# Design review: a minibinder against enterobactin esterase

The target was enterobactin/ferric enterobactin esterase from Enterobacteriaceae, possibly a single domain of it. The site combined exposed beta strands with neighboring helices and loops, and was rich in aromatic residues and arginines. All structures and binding outcomes here were computational predictions, plausible estimates rather than measured results.

Target sequence: MTALKVGSESWWQSKHGPEWQRLNDEMFEVTFWWRDPQGSEEYSTIKRVWVYITGVTDHHQNSQPQSMQRIAGTNVWQWKTQLNANWRGSYCFIPTERDDIFSVPSPDRLELREGWRKLLPRR

Starting binder, 71 residues: HSYHLRVYYAIIPEGVIDVDVDIDVEDNVIYYTFTDEDGDVYEREVEYEGDISLDDLQDIGLDLLDDWMEN

A model of the two together, with the target as the first chain:
Amino acid sequence: MTALKVGSESWWQSKHGPEWQRLNDEMFEVTFWWRDPQGSEEYSTIKRVWVYITGVTDHHQNSQPQSMQRIAGTNVWQWKTQLNANWRGSYCFIPTERDDIFSVPSPDRLELREGWRKLLPRR
Amino acid sequence: HSYHLRVYYAIIPEGVIDVDVDIDVEDNVIYYTFTDEDGDVYEREVEYEGDISLDDLQDIGLDLLDDWMEN
Repeated sequence: MTALKVGSESWWQSKHGPEWQRLNDEMFEVTFWWRDPQGSEEYSTIKRVWVYITGVTDHHQNSQPQSMQRIAGTNVWQWKTQLNANWRGSYCFIPTERDDIFSVPSPDRLELREGWRKLLPRR
Repeated sequence: HSYHLRVYYAIIPEGVIDVDVDIDVEDNVIYYTFTDEDGDVYEREVEYEGDISLDDLQDIGLDLLDDWMEN
């Protein structure tokens, strides 16, 4: 099968969660995907997609905020990290219409905004 | 009012569990809906008091998931 167009329906149908590539006996490189429901940057108001993930962004890490990167011209947001091969945890993505690194939601408080409801998929 | 948050739990190499979190701030109830890769669904309600953090949501969800996958 030849390469699918990134962000097409067929491309998304080929995605089944994060993709793991072993780097060595102890580490994987993990690629996370998030589908922008509003489309490419031409139509989408989403400016950042913040990542929360066990062991990387938790409040004990004192780390910089993590944001996904849009693949230009597509509805695809991507983020890569390295995780131990025995990693177990949770992750979530918090899209926002603000392009301001100081608007990162605080992990110590629930920062569920009305804008989140508009941007997050409904079940 | 309610808030909706999509969370994912990953257990390598076993797979990814899709978790839908809905929070009713008027009644102080969190609704968790877990869906595995086969489409099987597990639902739970959790009552809470005071403020709740993203860490709390993830910790509670992991405990509920462990309860579902235990046995």

The binder's first strand paired with the target's backbone, and its helix lay alongside. Each mutant of the binder was compared with the parent, the best design up to that point.

## Ser53 to Asp

Ser53, in the loop before the binder's helix, rested against the target's Asp108 and Arg109. The mutation was expected to leave affinity about unchanged. Asp53 only grazed target Pro107 and Asp108, with no salt bridge to Arg109.

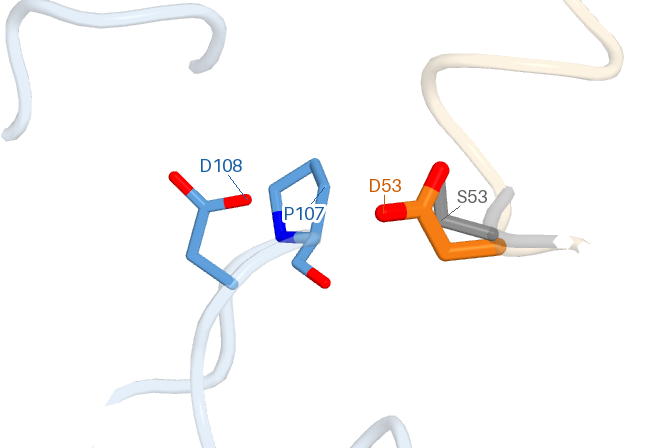
Ser53 to Asp near target Pro107 and Asp108, with the old side chain gray, the new one orange and target residues blue. The close-ups each come from a single predicted structure, whose polar contacts are dashed; only those that persist from model to model count as bonds in the text.

## Ile12 to Val

Ile12, just past the first strand, packed against the target's Trp20 and Trp87. Little change in affinity was expected from valine. The mutant's placement was uncertain, so its contacts could not explain this tolerance.

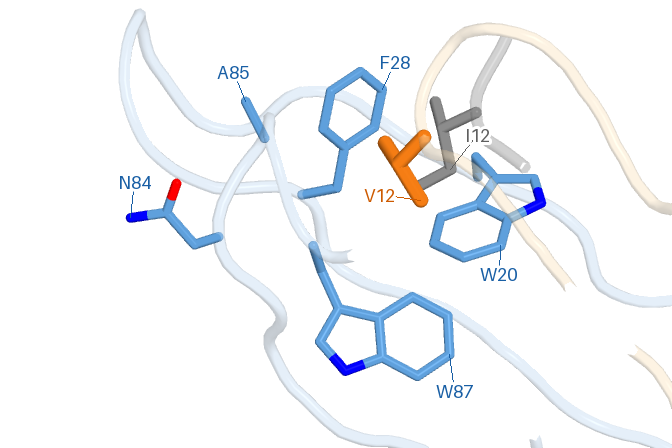
Ile12 to Val beside target Trp20, Phe28, Asn84, Ala85 and Trp87.

## His4 to Ile and Leu5 to Lys

In the first strand, His4 lay against the target's Arg123, and Leu5 brushed its Leu120. Together the mutations were expected to have little effect on affinity. Neither new residue could be placed reliably.

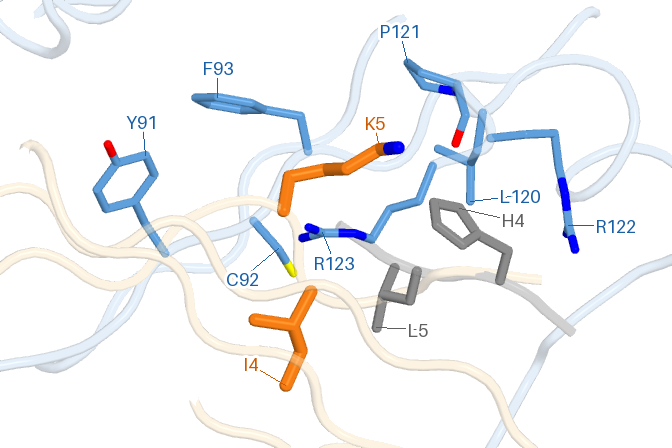
His4 to Ile and Leu5 to Lys, overlaid on the parent's pose near target Tyr91 to Phe93 and Leu120 to Arg123.

## Gln58 to Leu and Asp63 to Pro

In the binder's helix, Gln58 hydrogen-bonded to the target's Ser90, while Asp63 had no consistent partner. This pair was expected to reduce affinity, and no dependable pose emerged. Leucine cannot make that side-chain bond and proline disrupts helices, so either could have been responsible.

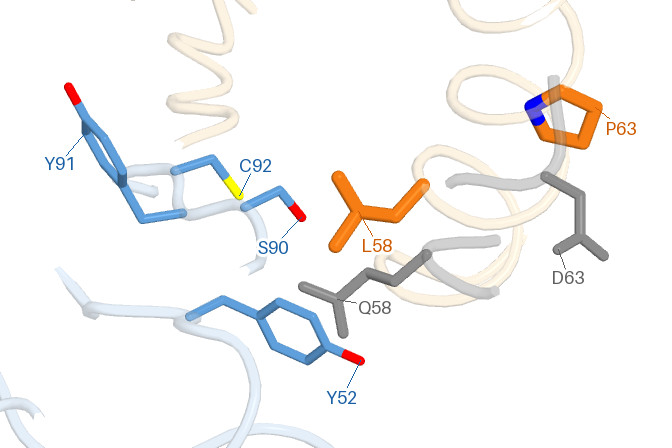
Gln58 to Leu and Asp63 to Pro, with target Tyr52, Ser90, Tyr91 and Cys92.

## Ile12 to Ala

This mutation cut the side chain facing the target's Trp20 and Trp87 down to a methyl group. Affinity was expected to stay about level. Ala12 touched both rings and made a backbone hydrogen bond with Trp87, while binder Pro13 settled against target Trp20 and Phe28. These additions may have offset the lost bulk.

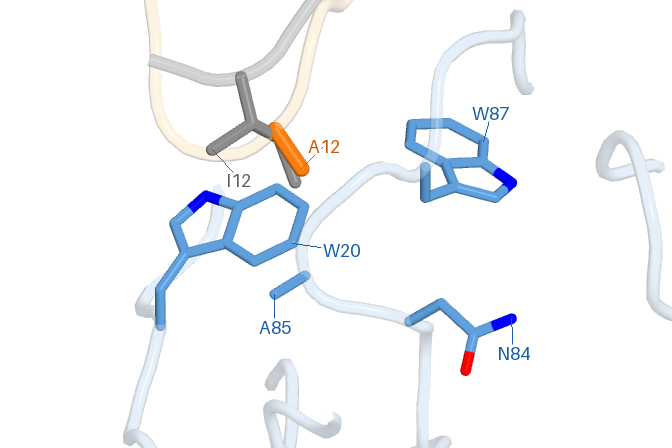
Ile12 to Ala beside target Trp20, Asn84, Ala85 and Trp87.

## Ile52 to Thr

Ile52, in the loop before the helix, made only glancing contact with the target's Arg109. Threonine was expected to enhance affinity, and this mutant became the parent.

Thr52 merely skimmed target Arg117 and Leu120. Elsewhere, binder Ile12 gained a backbone bond with target Trp87 and binder Pro13 met target Trp20 and Phe28, although binder Ala10 left Trp87. The benefit was probably indirect, perhaps because a polar residue better suited this loosely buried position.

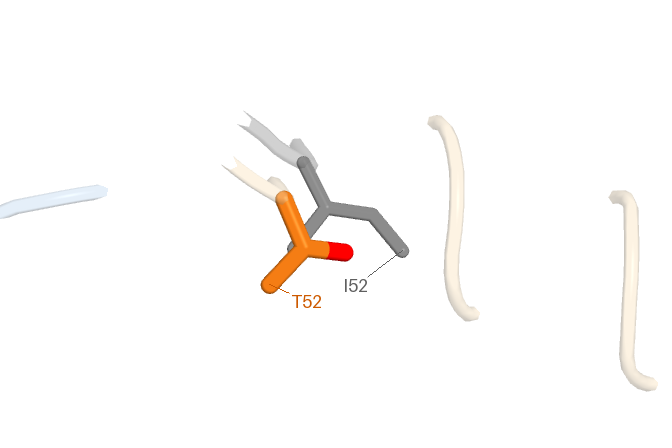
Ile52 to Thr, with no target residue close enough to draw.

## Ala10 to Glu

Ala10, in the first strand, shared a backbone hydrogen bond with the target's Gly89. Glutamate was expected to reduce affinity sharply, and the binding pose was unresolved. A long, charged side chain probably fitted poorly between the paired strands and nearby aromatic rings.

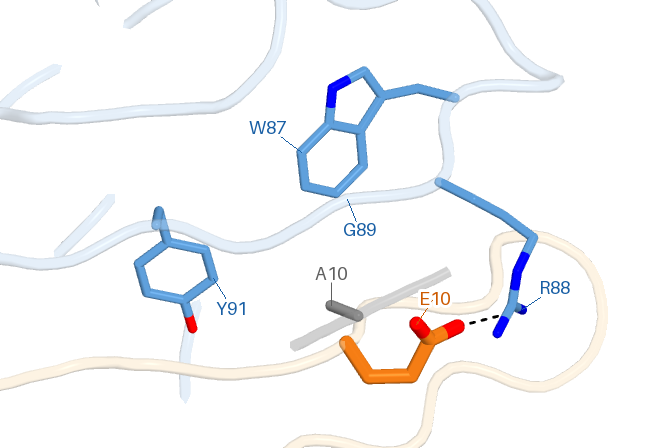
Ala10 to Glu beside target Trp87, Arg88, Gly89 and Tyr91.

## Asp59 to Glu

The binder's helical Asp59 hydrogen-bonded to the target's His59. Lengthening it was expected to enhance affinity, and Glu59 was carried forward.

The new side chain packed against the histidine instead. Binder Tyr9 reached target Gly89, and binder Asp55 traded target Tyr52 and His59 for Arg113. Glutamate's longer reach and greater preference for helices may both have helped.

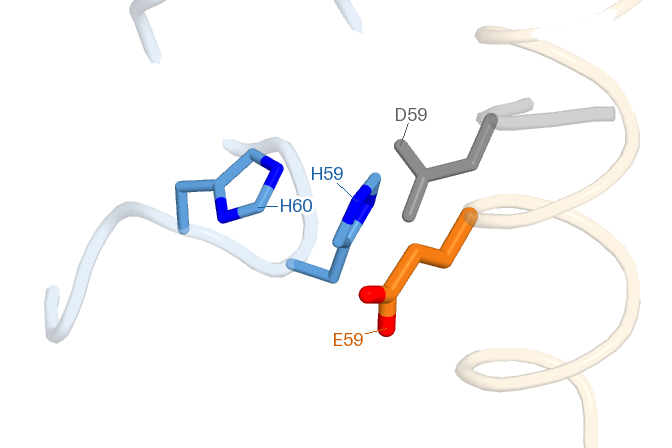
Asp59 to Glu near target His59 and His60.

## His4 to Asn

In this parent, His4 only brushed the target's Pro121 and Arg123. Asparagine was expected to reduce affinity greatly, and it yielded no trustworthy pose. Such light contacts hardly explained the loss. Asparagine favors strands less than the isoleucine tolerated earlier, though that mutant had another parent and a second mutation.

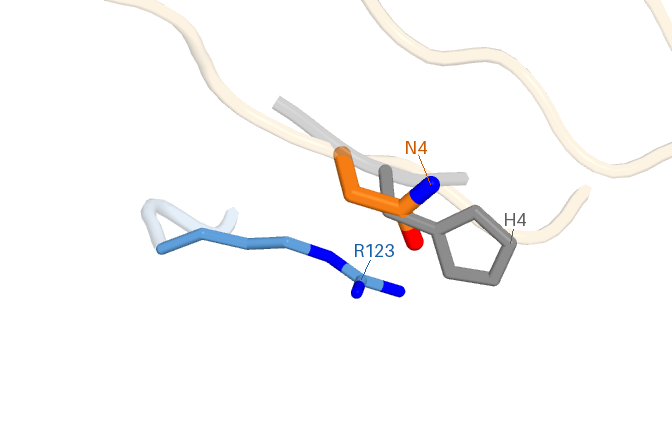
His4 to Asn near target Arg123.

## Pro13 to Gly and Asp22 to Glu

Pro13, in the loop after the first strand, lightly touched the target's Trp20. Asp22, in the second strand, formed a salt bridge with target Arg123. The combination was expected to enhance affinity greatly, and both mutations entered the parent.

Gly13 still only grazed Trp20, and Glu22 had no lasting partner. However, binder Ala10 now packed against Trp20, binder Glu14 bonded to it through the backbone, and binder Ile12 reached target Ala85. Meanwhile the binder's N-terminus lost contacts with target Leu120 to Arg122. A more flexible loop may have fitted better, but this mutant could not separate the two mutations.

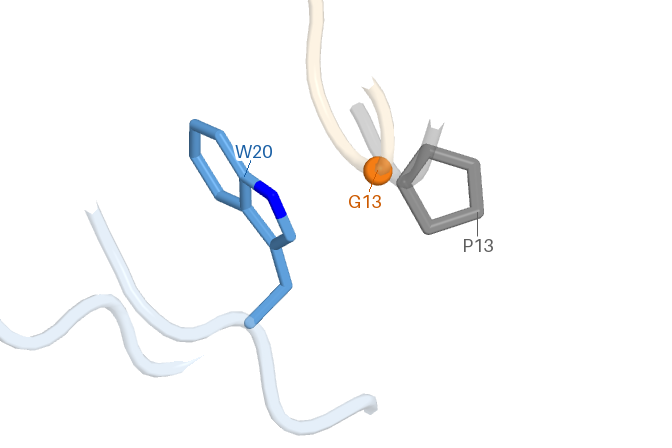
Pro13 to Gly beside target Trp20.

## Tyr8 to Leu

Tyr8, in the first strand, paired with the backbone of the target's Tyr91 and packed against Tyr91 and Phe93. Leucine was expected to reduce affinity substantially. No reliable pose was found, but the flat ring probably covered this aromatic patch in a way leucine could not.

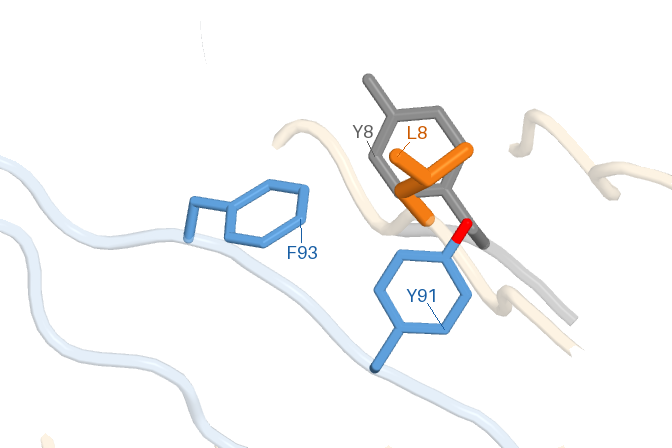
Tyr8 to Leu, overlaid on the parent's pose beside target Tyr91 and Phe93.

## Asp55 to Glu

Asp55, early in the helix, hydrogen-bonded to the target's Tyr52 in this parent. The extra methylene was expected to reduce affinity markedly. Glu55 lay against target Tyr52 and His59 without that bond, and the binder shifted, losing contacts that included Glu14's bond to target Trp20. The site apparently needed aspartate's shorter reach.

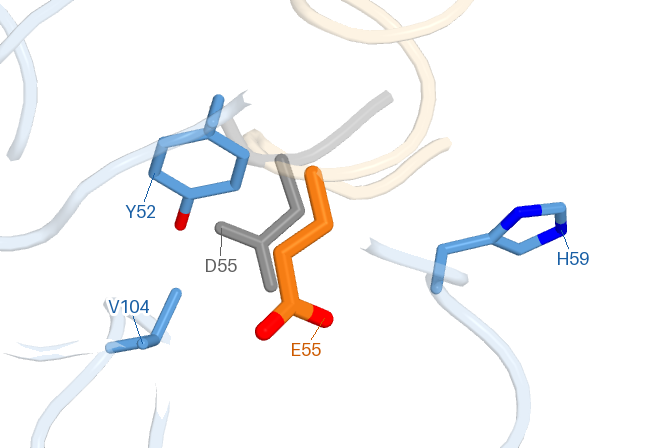
Asp55 to Glu with target Tyr52, His59 and Val104.

## Glu14 to Ser

The loop residue Glu14 made a backbone hydrogen bond to the target's Trp20. With serine, a large reduction in affinity was expected. The bond survived, but the binder moved, and its helix lost packing on target Ser90, Tyr91 and Ile94. The local contacts did not explain why.

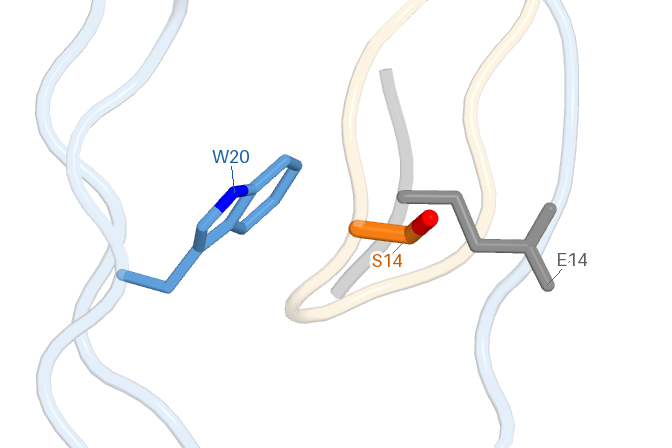
Glu14 to Ser beside target Trp20.

## Gly15 to Glu and Asp55 to Glu

The binder's loop residue Gly15 had no regular target contact, while Asp55 bonded to target Tyr52. Changing both was expected to reduce affinity severely. Glu15 found no partner, Glu55 again traded its bond for packing, and the displaced binder lost backbone bonds to target Trp87 and Trp20. Glu55 alone had been similarly damaging, leaving Glu15's effect unclear.

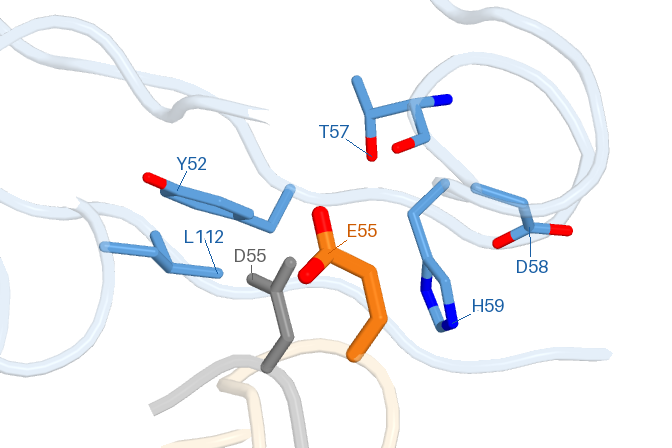
Asp55 to Glu with target Tyr52, Thr57, Asp58, His59 and Leu112.

## Gly13 to Pro

This mutation restored proline where Gly13 skimmed the target's Trp20, keeping binder Glu22. The reversal was expected to reduce affinity greatly. Pro13 reached target Phe28, but the pose changed, and binder Ala10, Ile12 and Glu14 lost the contacts gained earlier. This pointed to glycine as a main source of that gain, probably through backbone freedom.

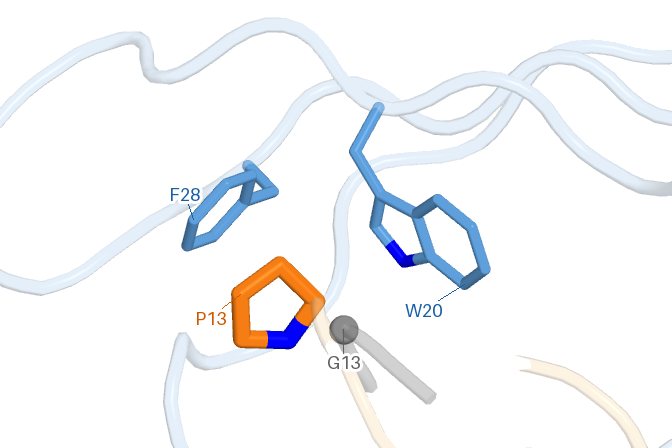
Gly13 to Pro near target Trp20 and Phe28.

## Ile11 to Trp

Ile11, in the first strand, packed against the target's Arg88. Tryptophan was expected to reduce affinity considerably. It still touched Arg88, but the binder was repositioned and its helix lost packing on target Tyr52, Ser90 and Ile94. The larger ring may have been too bulky for the original arrangement.

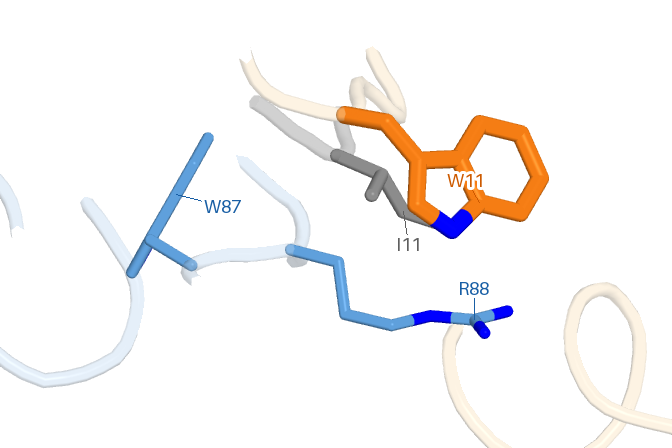
Ile11 to Trp beside target Trp87 and Arg88.

## Leu62 to Lys

The helical Leu62 nestled against the target's Tyr52, Ser90 and Tyr91. A steep reduction in affinity was expected for lysine. Lys62 held no stable contact, and the binder shifted, also losing Ile12's backbone bond to target Trp87. Burying a charge against this largely aromatic surface was probably too costly.

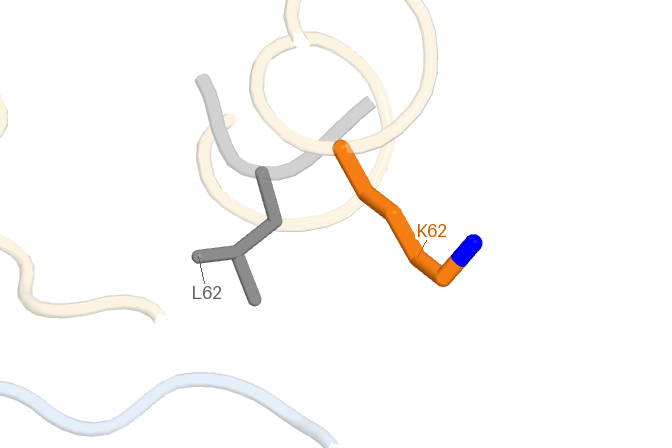
Leu62 to Lys, with no target residue close enough to draw.

## The final design

The best design carried Pro13 to Gly, Asp22 to Glu, Ile52 to Thr and Asp59 to Glu. It was expected to bind far more strongly than the starting binder, and its modelled interface was well defined.

Final sequence: HSYHLRVYYAIIGEGVIDVDVEIDVEDNVIYYTFTDEDGDVYEREVEYEGDTSLDDLQEIGLDLLDDWMEN

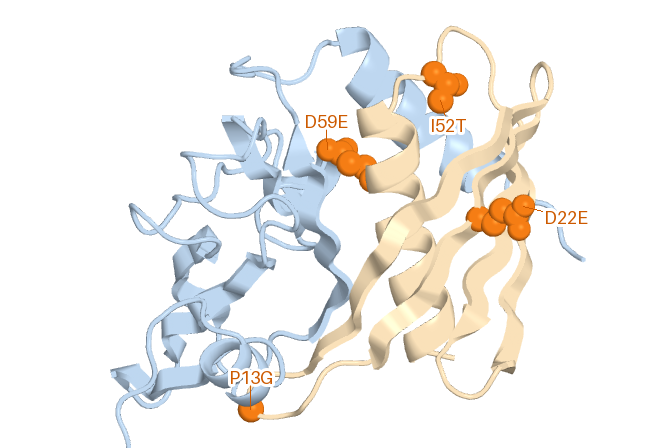
The final complex, with the target pale blue, the binder pale orange and the mutated side chains as orange spheres.

## What the predictions favored

The predictions favored a strand pairing binder Tyr8, Ala10 and Ile12 with the backbone of target Tyr91, Gly89 and Trp87. Binder position 8 suited an aromatic ring, position 10 a small side chain, and position 11 isoleucine over tryptophan. Ile12 filled a hydrophobic patch around target Trp20, Phe28 and Leu83, though smaller residues were tolerated in the starting design. The following loop did best with Gly13 and Glu14, and the preceding strand fared poorly with Asn4.

The binder's helix, preceded by Thr52, favored hydrophobic Leu62 against target Tyr52 and Tyr91, with acids of specific lengths nearby. Short Asp55 bonded to target Tyr52, while longer Glu59 formed salt bridges with target Arg109 and Arg113 in the final model. Binder Asp56 also paired with Arg109, and binder Asp66 bonded to target Thr54 and Ser90, but neither was tested.

The predictions argued against charge at binder positions 10 and 62, a longer acid at 55, proline at 13 and, less certainly, proline within the helix.